The target is the CPS-53 (KpLE1) prophage protein: MASERSTDVQAFIGELDGGVFETKIGAVLSEVASGVMNTKTKGKVSLNLEIEPFDENRVKIKHKLSYVRPTNRGKISEEDTTETPMYVNRGGRLTILQEDQGQLLTLAGEPDGKLRAAGR

The starting binder is a nanobody: QVQLQESGGGLVQPGGSLRLSCAASGFTFSRSYMSWVRQAPGEGREWVSTIMPTRRMTYYADSVKGRFTIARDNVKNTLYLLMDSLKSDDTAVYYCARLDINRGKFDYWGQGTQVTVSS

The two are predicted to dock like this:
Amino acid sequence: MASERSTDVQAFIGELDGGVFETKIGAVLSEVASGVMNTKTKGKVSLNLEIEPFDENRVKIKHKLSYVRPTNRGKISEEDTTETPMYVNRGGRLTILQEDQGQLLTLAGEPDGKLRAAGR
Amino acid sequence: QVQLQESGGGLVQPGGSLRLSCAASGFTFSRSYMSWVRQAPGEGREWVSTIMPTRRMTYYADSVKGRFTIARDNVKNTLYLLMDSLKSDDTAVYYCARLDINRGKFDYWGQGTQVTVSS
């Protein structure tokens, strides 16, 4: 079992590219599986994550989805790369929205666009 | 240009319900994180809720969790906040805002709609 303080993998995958990455994974898995069944030939789906600095409390997740789908005439290969900024919370936990001082308090903002906790 | 217009506010008794709407135009609504933020009299702005572009995940402040529901209609370019079990502490001006996820800031705001909860 992962630690309670580690990244929630289900939420993390769902948060990449505003939910688009997860949707693409689903579509690709189904397409490749169908191609495998139709041709009796193996296919491949690969996910690659690179993590790099973004700003003082965030990293940028560069996430790539690539696949090889067998077809009656050979194969189709594609790849797609997108980036998503993520907050690095206590213990290295990655989230799209910051957790410090209570979940999501830093999303309150002013018209100047800066996020801040609600006033007291 | 970006426009956000809230509606649906009003006077309601404690325990009552309201549905707020926010009509959006001038940007690709279906690819944007959208939020509700409120401001009570004499207080700073308080984040209420955020919804992902795909509606896959929703996020709520602890003060409203279980009582409020954020929703969106990407065909009609409309954001909603369904408010149940309203309390006097929920009295505020409610703003629709677009979250720029890359900058971590709200970059556009509506003009607000007043919600008043009193007996």

The nanobody's CDR1 and CDR2 loops meet the target around E15, G18 and E22. CDR3 reaches target R58 and P85, and target I96 and L97 offer hydrophobic surface. Numbering is sequential along each chain and follows no antibody scheme. All structures and outcomes here are computed predictions, plausible but untested by experiment. Each design is built on the template, the best binder so far, and substitutions always refer to the binder.

Q: How does T50→W + P53→G in CDR2 fare?

A: It scores far below the template. T50 rests against target L97, and P53 against target G18, but the variant cannot be placed reliably. Tryptophan may crowd the interface, or glycine may loosen the loop.

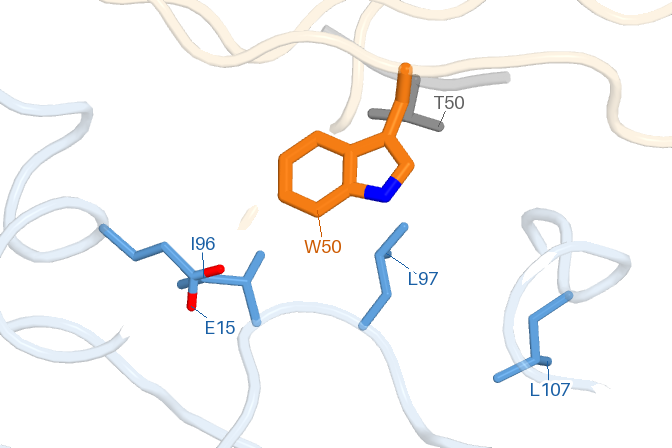
T50→W, with the old side chain gray, the new one orange, and target E15, I96, L97 and L107 blue. These views use one predicted model apiece and draw its polar contacts as dashes; the text goes by what most predictions agree on, which may be fewer bonds.

Q: What about I101→A + F106→L in CDR3?

A: This design scores below the template. I101 lies against target P85 and I96, and F106 against target L107 and A108. Smaller side chains may give up hydrophobic contact, although the variant's position is too uncertain to tell.

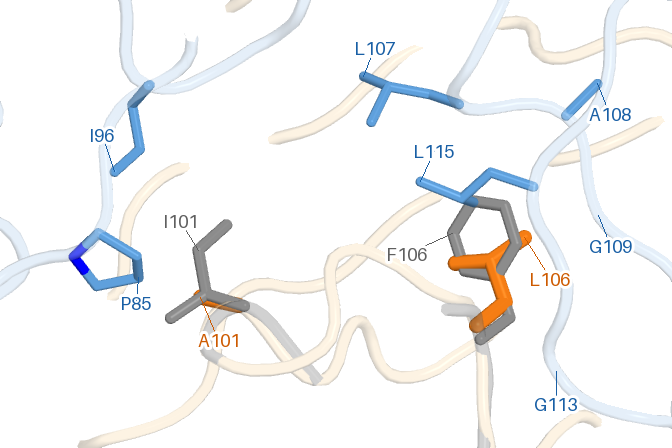
I101→A + F106→L laid onto the template's pose, near target P85, I96, L107 and A108.

Q: What does M52→N do in CDR2?

A: It scores above the template and replaces it. Methionine leans on target E15 and G18, whereas asparagine hydrogen-bonds to E15. Binder Y33 also gains a bond to that glutamate and contact with target I96, while binder T54 loses its bond to target G18. A short polar side chain probably suits the carboxylate's surroundings.

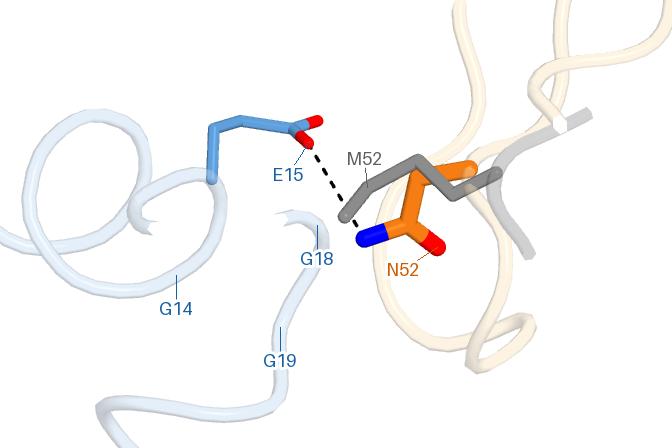
M52→N beside target G14, E15, G18 and G19.

Q: With N52 carried forward, how does M57→K + G104→I compare?

A: It is inferior by the score. In CDR2, lysine keeps methionine's contacts with target A11 and E15. In CDR3, glycine only grazes target R58 and Y87, while isoleucine presses on Y87, Q103 and L107. The binder shifts and its Y33 leaves target I96, so the added bulk may disturb the fit.

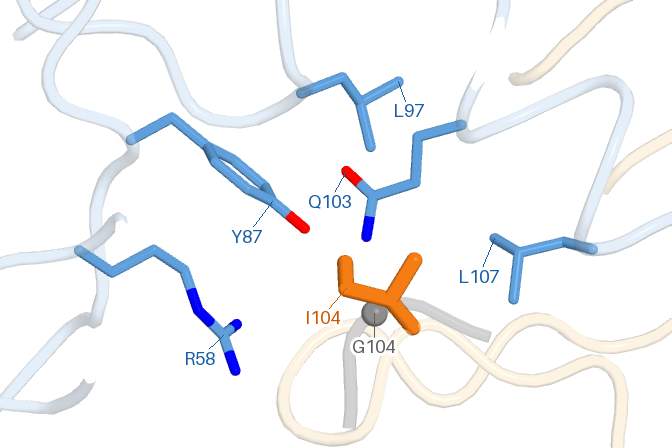
G104→I near target R58, Y87, Q103 and L107.

Q: And N52→L + G104→Q?

A: The pair falls far below the template. Glutamine hydrogen-bonds to target Y87, but leucine cannot replace asparagine's bond to target E15. Binder Y33 also leaves that glutamate and, with binder T54, bonds to the backbone of target G18. Depriving the carboxylate of partners is a plausible cost, though neither substitution is isolated.

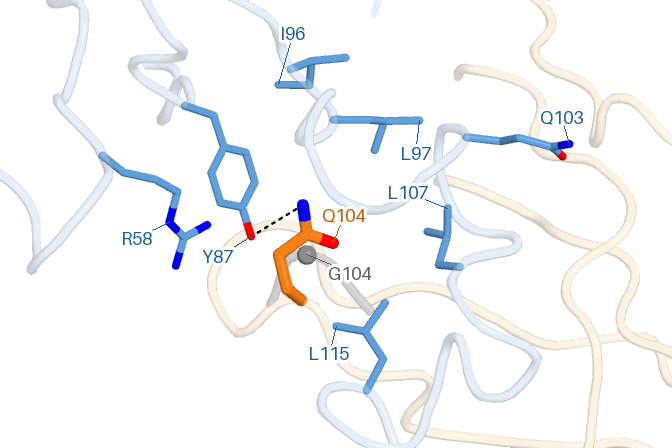
G104→Q near target R58, Y87 and Q103.

Q: Where does N52→Q + R56→K in CDR2 land?

A: It scores below the template. Glutamine keeps the bond to target E15 and adds one to the backbone of G14, while lysine preserves the salt bridge to target E22. The pose moves, but the contacts do not explain the decline.

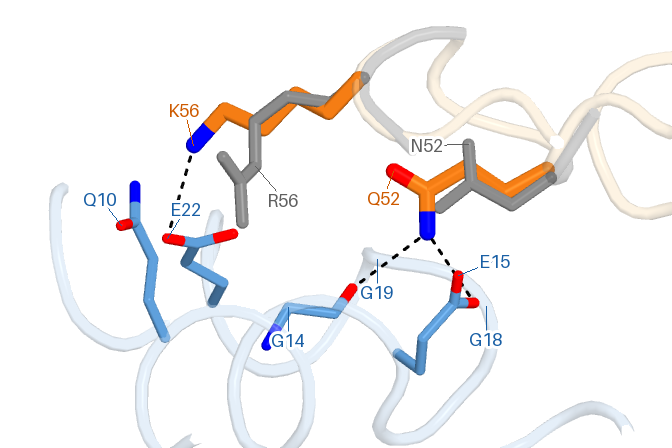
N52→Q + R56→K with target G14, E15 and E22.

Q: What if the pair is R56→K + Y59→H, also in CDR2?

A: It scores about level, and the template stays. Lysine again pairs with target E22. Histidine keeps tyrosine's bond to target E15 and contact with L97, but loses I96. Binder N52 also lets go of target E15, so that bond alone may not explain asparagine's advantage.

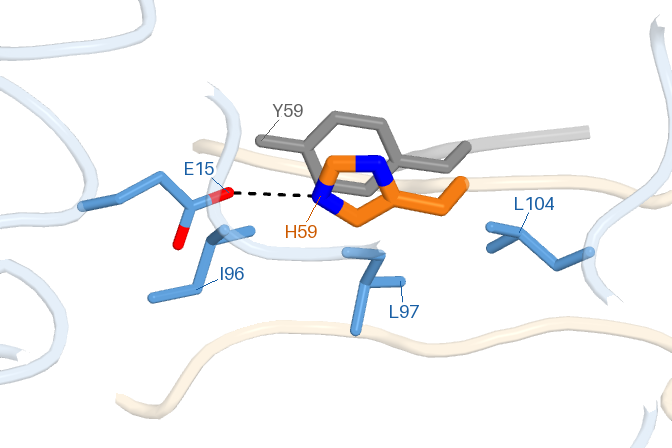
Y59→H beside target E15, I96 and L97.

Q: How does R31→Q + K105→P, spanning CDR1 and CDR3, perform?

A: By the score, it is inferior. Glutamine gives up arginine's salt bridge to target D17, and position 105 only skims the target before and after. Either the lost charges or proline's constraint on the backbone could be responsible.

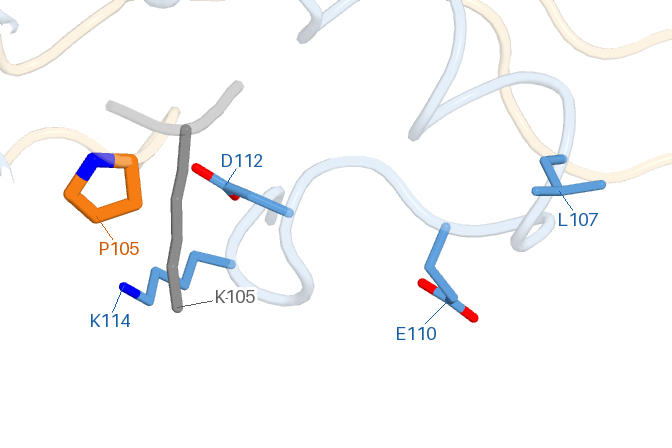
K105→P near target E110, D112 and K114.

Q: What happens with G104→R alone?

A: The design scores below the template. Where glycine makes little contact, arginine forms a salt bridge with target D55, bonds to N57 and lies against R58 and Y87. Repulsion from the positive target R58, or sheer bulk, may outweigh these gains.

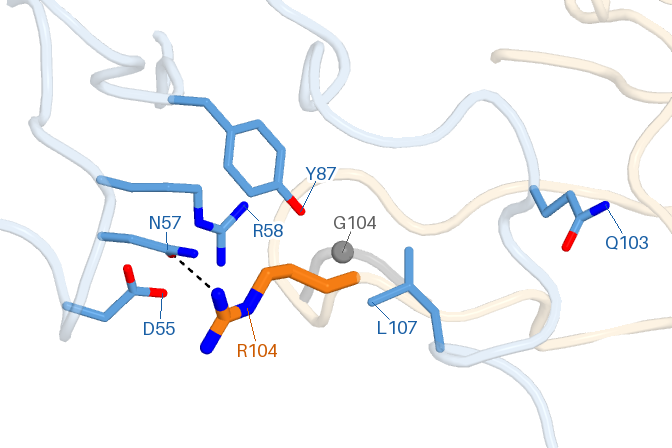
G104→R among target D55, N57, R58 and Y87.

Q: What comes of Y33→A + G104→A?

A: It scores far below the template. In CDR1, alanine loses tyrosine's hydrogen bond to target E15 and its packing against E15, G18 and I96. Binder N52 loses its own bond too. Position 104 remains peripheral, so the missing tyrosine is the likelier cause.

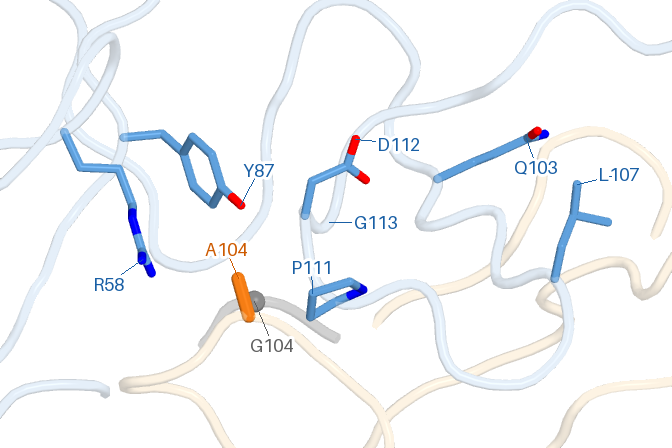
G104→A with target R58, Y87, Q103 and L107.

Q: And R55→G + G104→A?

A: This pair is superior by the score and becomes the template. Position 55 in CDR2 has no lasting target contact either way, and A104 merely brushes target R58, Y87 and L107. The pose shifts, but the contacts neither explain the gain nor assign it to one substitution.

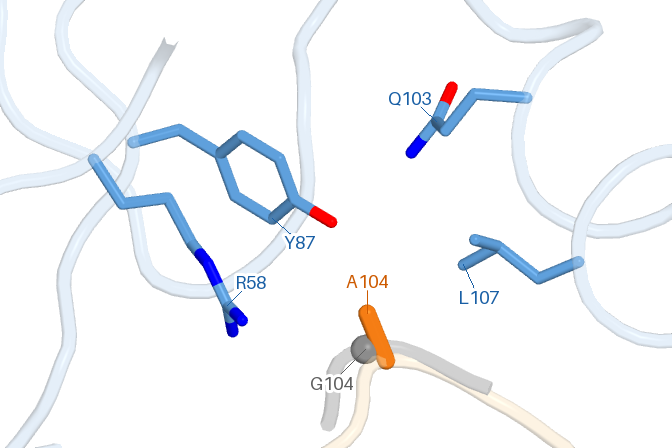
G104→A near target R58, Y87 and L107.

Q: With G55 and A104 in place, what does R56→Q do?

A: It scores below the template. Neutral glutamine loses the salt bridge to target E22 and hardly reaches that surface. Binder F106 gains contact with target L107, but this apparently cannot make up for the charge pair.

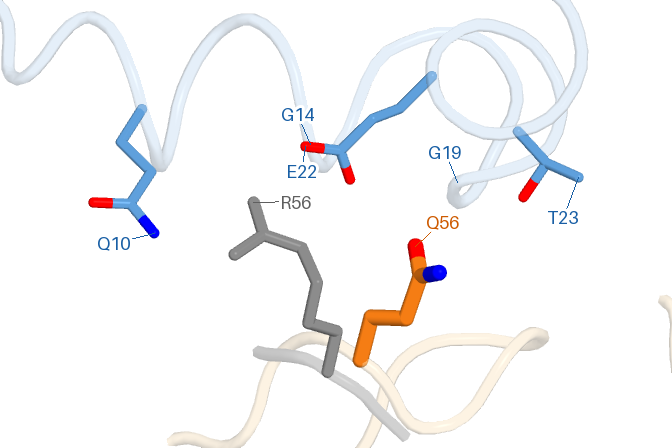
R56→Q near target G19, E22 and T23.

Q: How does T54→V + N102→W, in CDR2 and CDR3, compare?

A: It scores above the template, and both substitutions are carried forward. Tryptophan retains asparagine's backbone bond to target R58 and spreads over target F54, K60, E83, T84 and P85. Valine stays against target G19 and adds a backbone-to-backbone bond with G18, while binder I101 slips off target I96. Covering the strand surface with a broad ring plausibly helps, though valine may contribute.

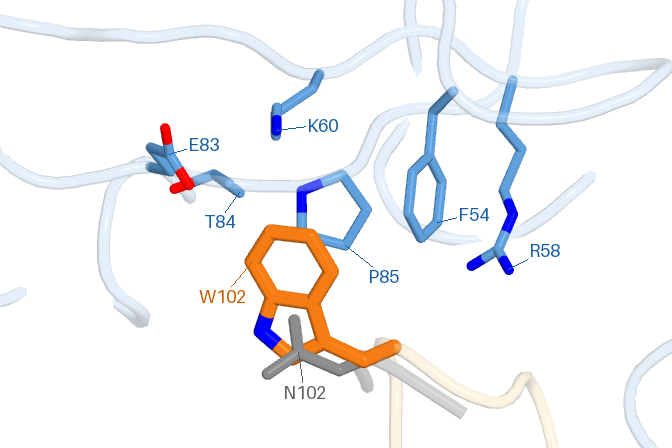
N102→W with target F54, R58, K60, E83, T84 and P85.

Q: What follows from the charge reversal R103→E in CDR3?

A: The score is essentially unchanged, so the template stands. Both side chains only graze target R58, which may be why charge matters little here. Binder R31 loses its salt bridge to target D17 without evident cost.

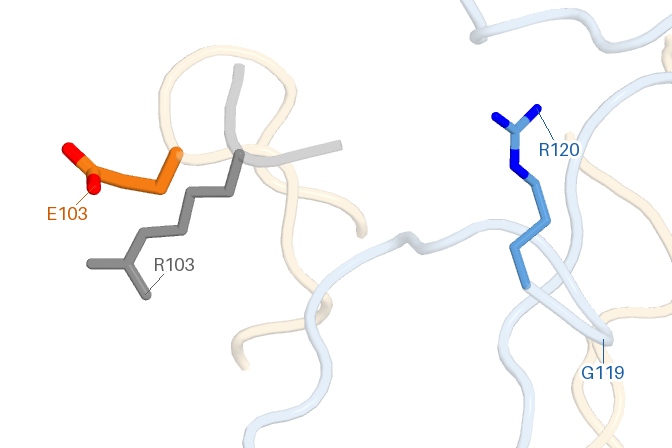
R103→E with target G119 and R120.

Q: What about exchanging CDR3 aromatics, F106→Y + Y108→F?

A: It scores on a par with the template and is not kept. F106 by now only skims target L105 and T106, and tyrosine settles against target L115 instead. Position 108 of the binder makes no stable contact with either ring.

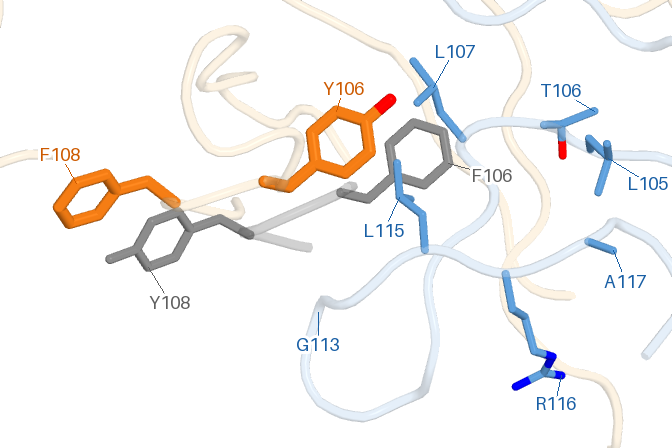
F106→Y + Y108→F with target L105, T106 and L115.

Q: How does F106→L fare by itself?

A: It roughly ties the template, which stays. Leucine trades phenylalanine's glancing contacts for packing against target L107 and A108. This tolerance hints that I101→A caused the earlier pair's decline, although the template has since changed.

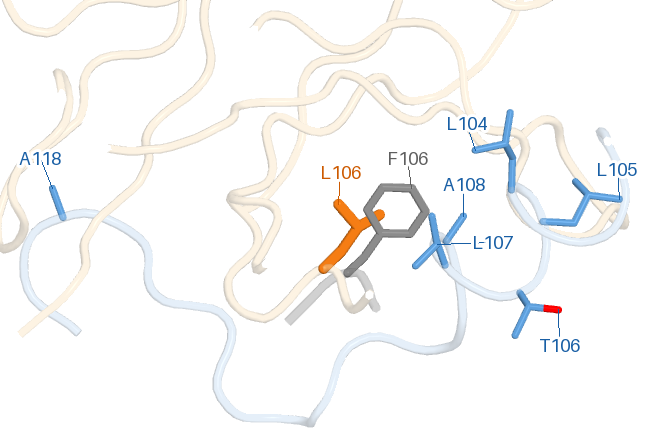
F106→L near target L105, T106, L107 and A108.

Q: Where does R31→N in CDR1 land?

A: It scores about the same and is not adopted. Asparagine loses the salt bridge to target D17 and finds no steady replacement. The bridge seems dispensable here, which casts suspicion on proline in the earlier R31→Q + K105→P.

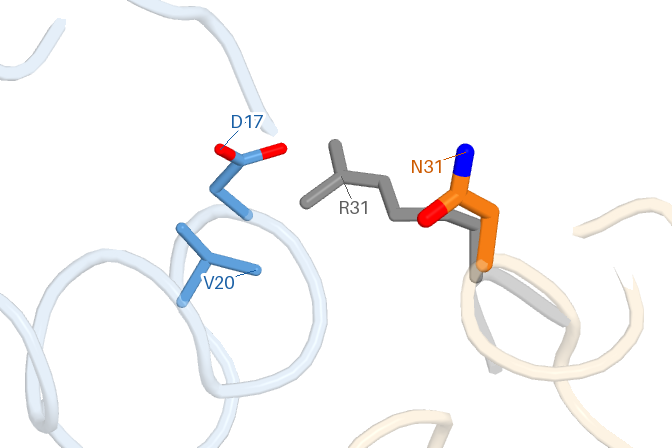
R31→N near target D17 and V20.

Q: What does I101→V + Y108→H do in CDR3?

A: The score holds about level, leaving the template in place. Valine keeps the backbone bond to target R58 and rests on target I96 instead of P85. Binder position 108 still has no steady partner. New contacts elsewhere, including a bond from binder N52 to target G14, bring no clear gain.

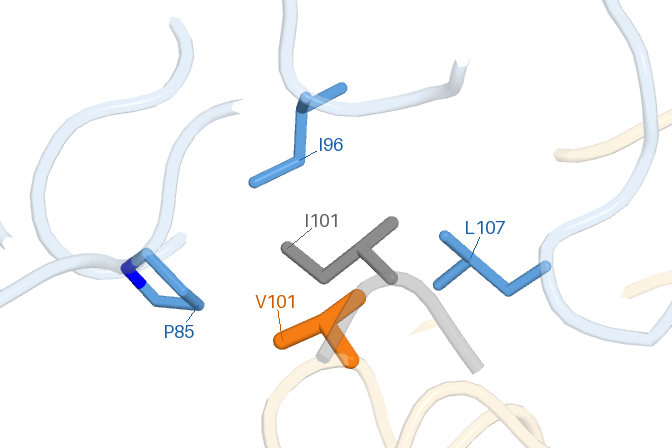
I101→V beside target P85, I96 and L107.

The best design overall carries M52→N + T54→V + R55→G + N102→W + G104→A. It scores far above the start, and its interface is predicted with confidence.

Its sequence is: QVQLQESGGGLVQPGGSLRLSCAASGFTFSRSYMSWVRQAPGEGREWVSTINPVGRMTYYADSVKGRFTIARDNVKNTLYLLMDSLKSDDTAVYYCARLDIWRAKFDYWGQGTQVTVSS

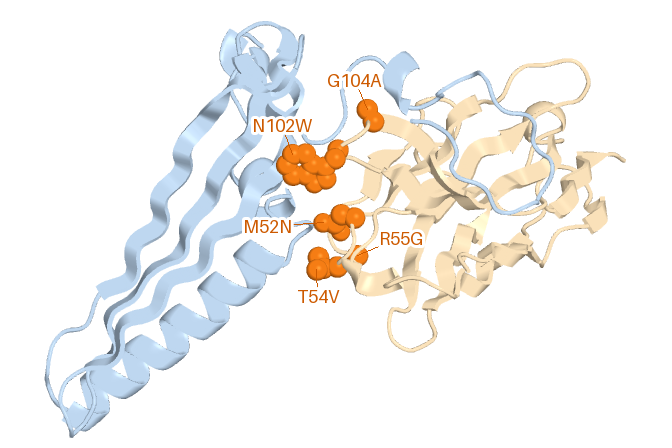
The whole final complex, with the target pale blue, the binder pale orange and side chains that differ from the start as orange spheres.

The predictions favor a binder that surrounds target E15 with hydrogen-bond donors: tyrosine at 33, a short amide at 52, and tyrosine or perhaps histidine at 59. They also favor a positive side chain at 56, facing target E22. In CDR3, the preferred arrangement has backbone bonds from 101 and 102 to target R58, with a branched hydrophobic residue at 101 and tryptophan at 102. That tryptophan is supported only together with valine at 54, as glycine at 55 is with alanine at 104.

Binder positions 31, 103, 106 and 108 appear more forgiving. The predictions disfavor removing the ring at 33, neutralizing 56 or placing a large side chain at 104, even one that adds contacts. On the weaker evidence of paired substitutions, they also argue against tryptophan at 50 with glycine at 53, alanine at 101 and proline at 105.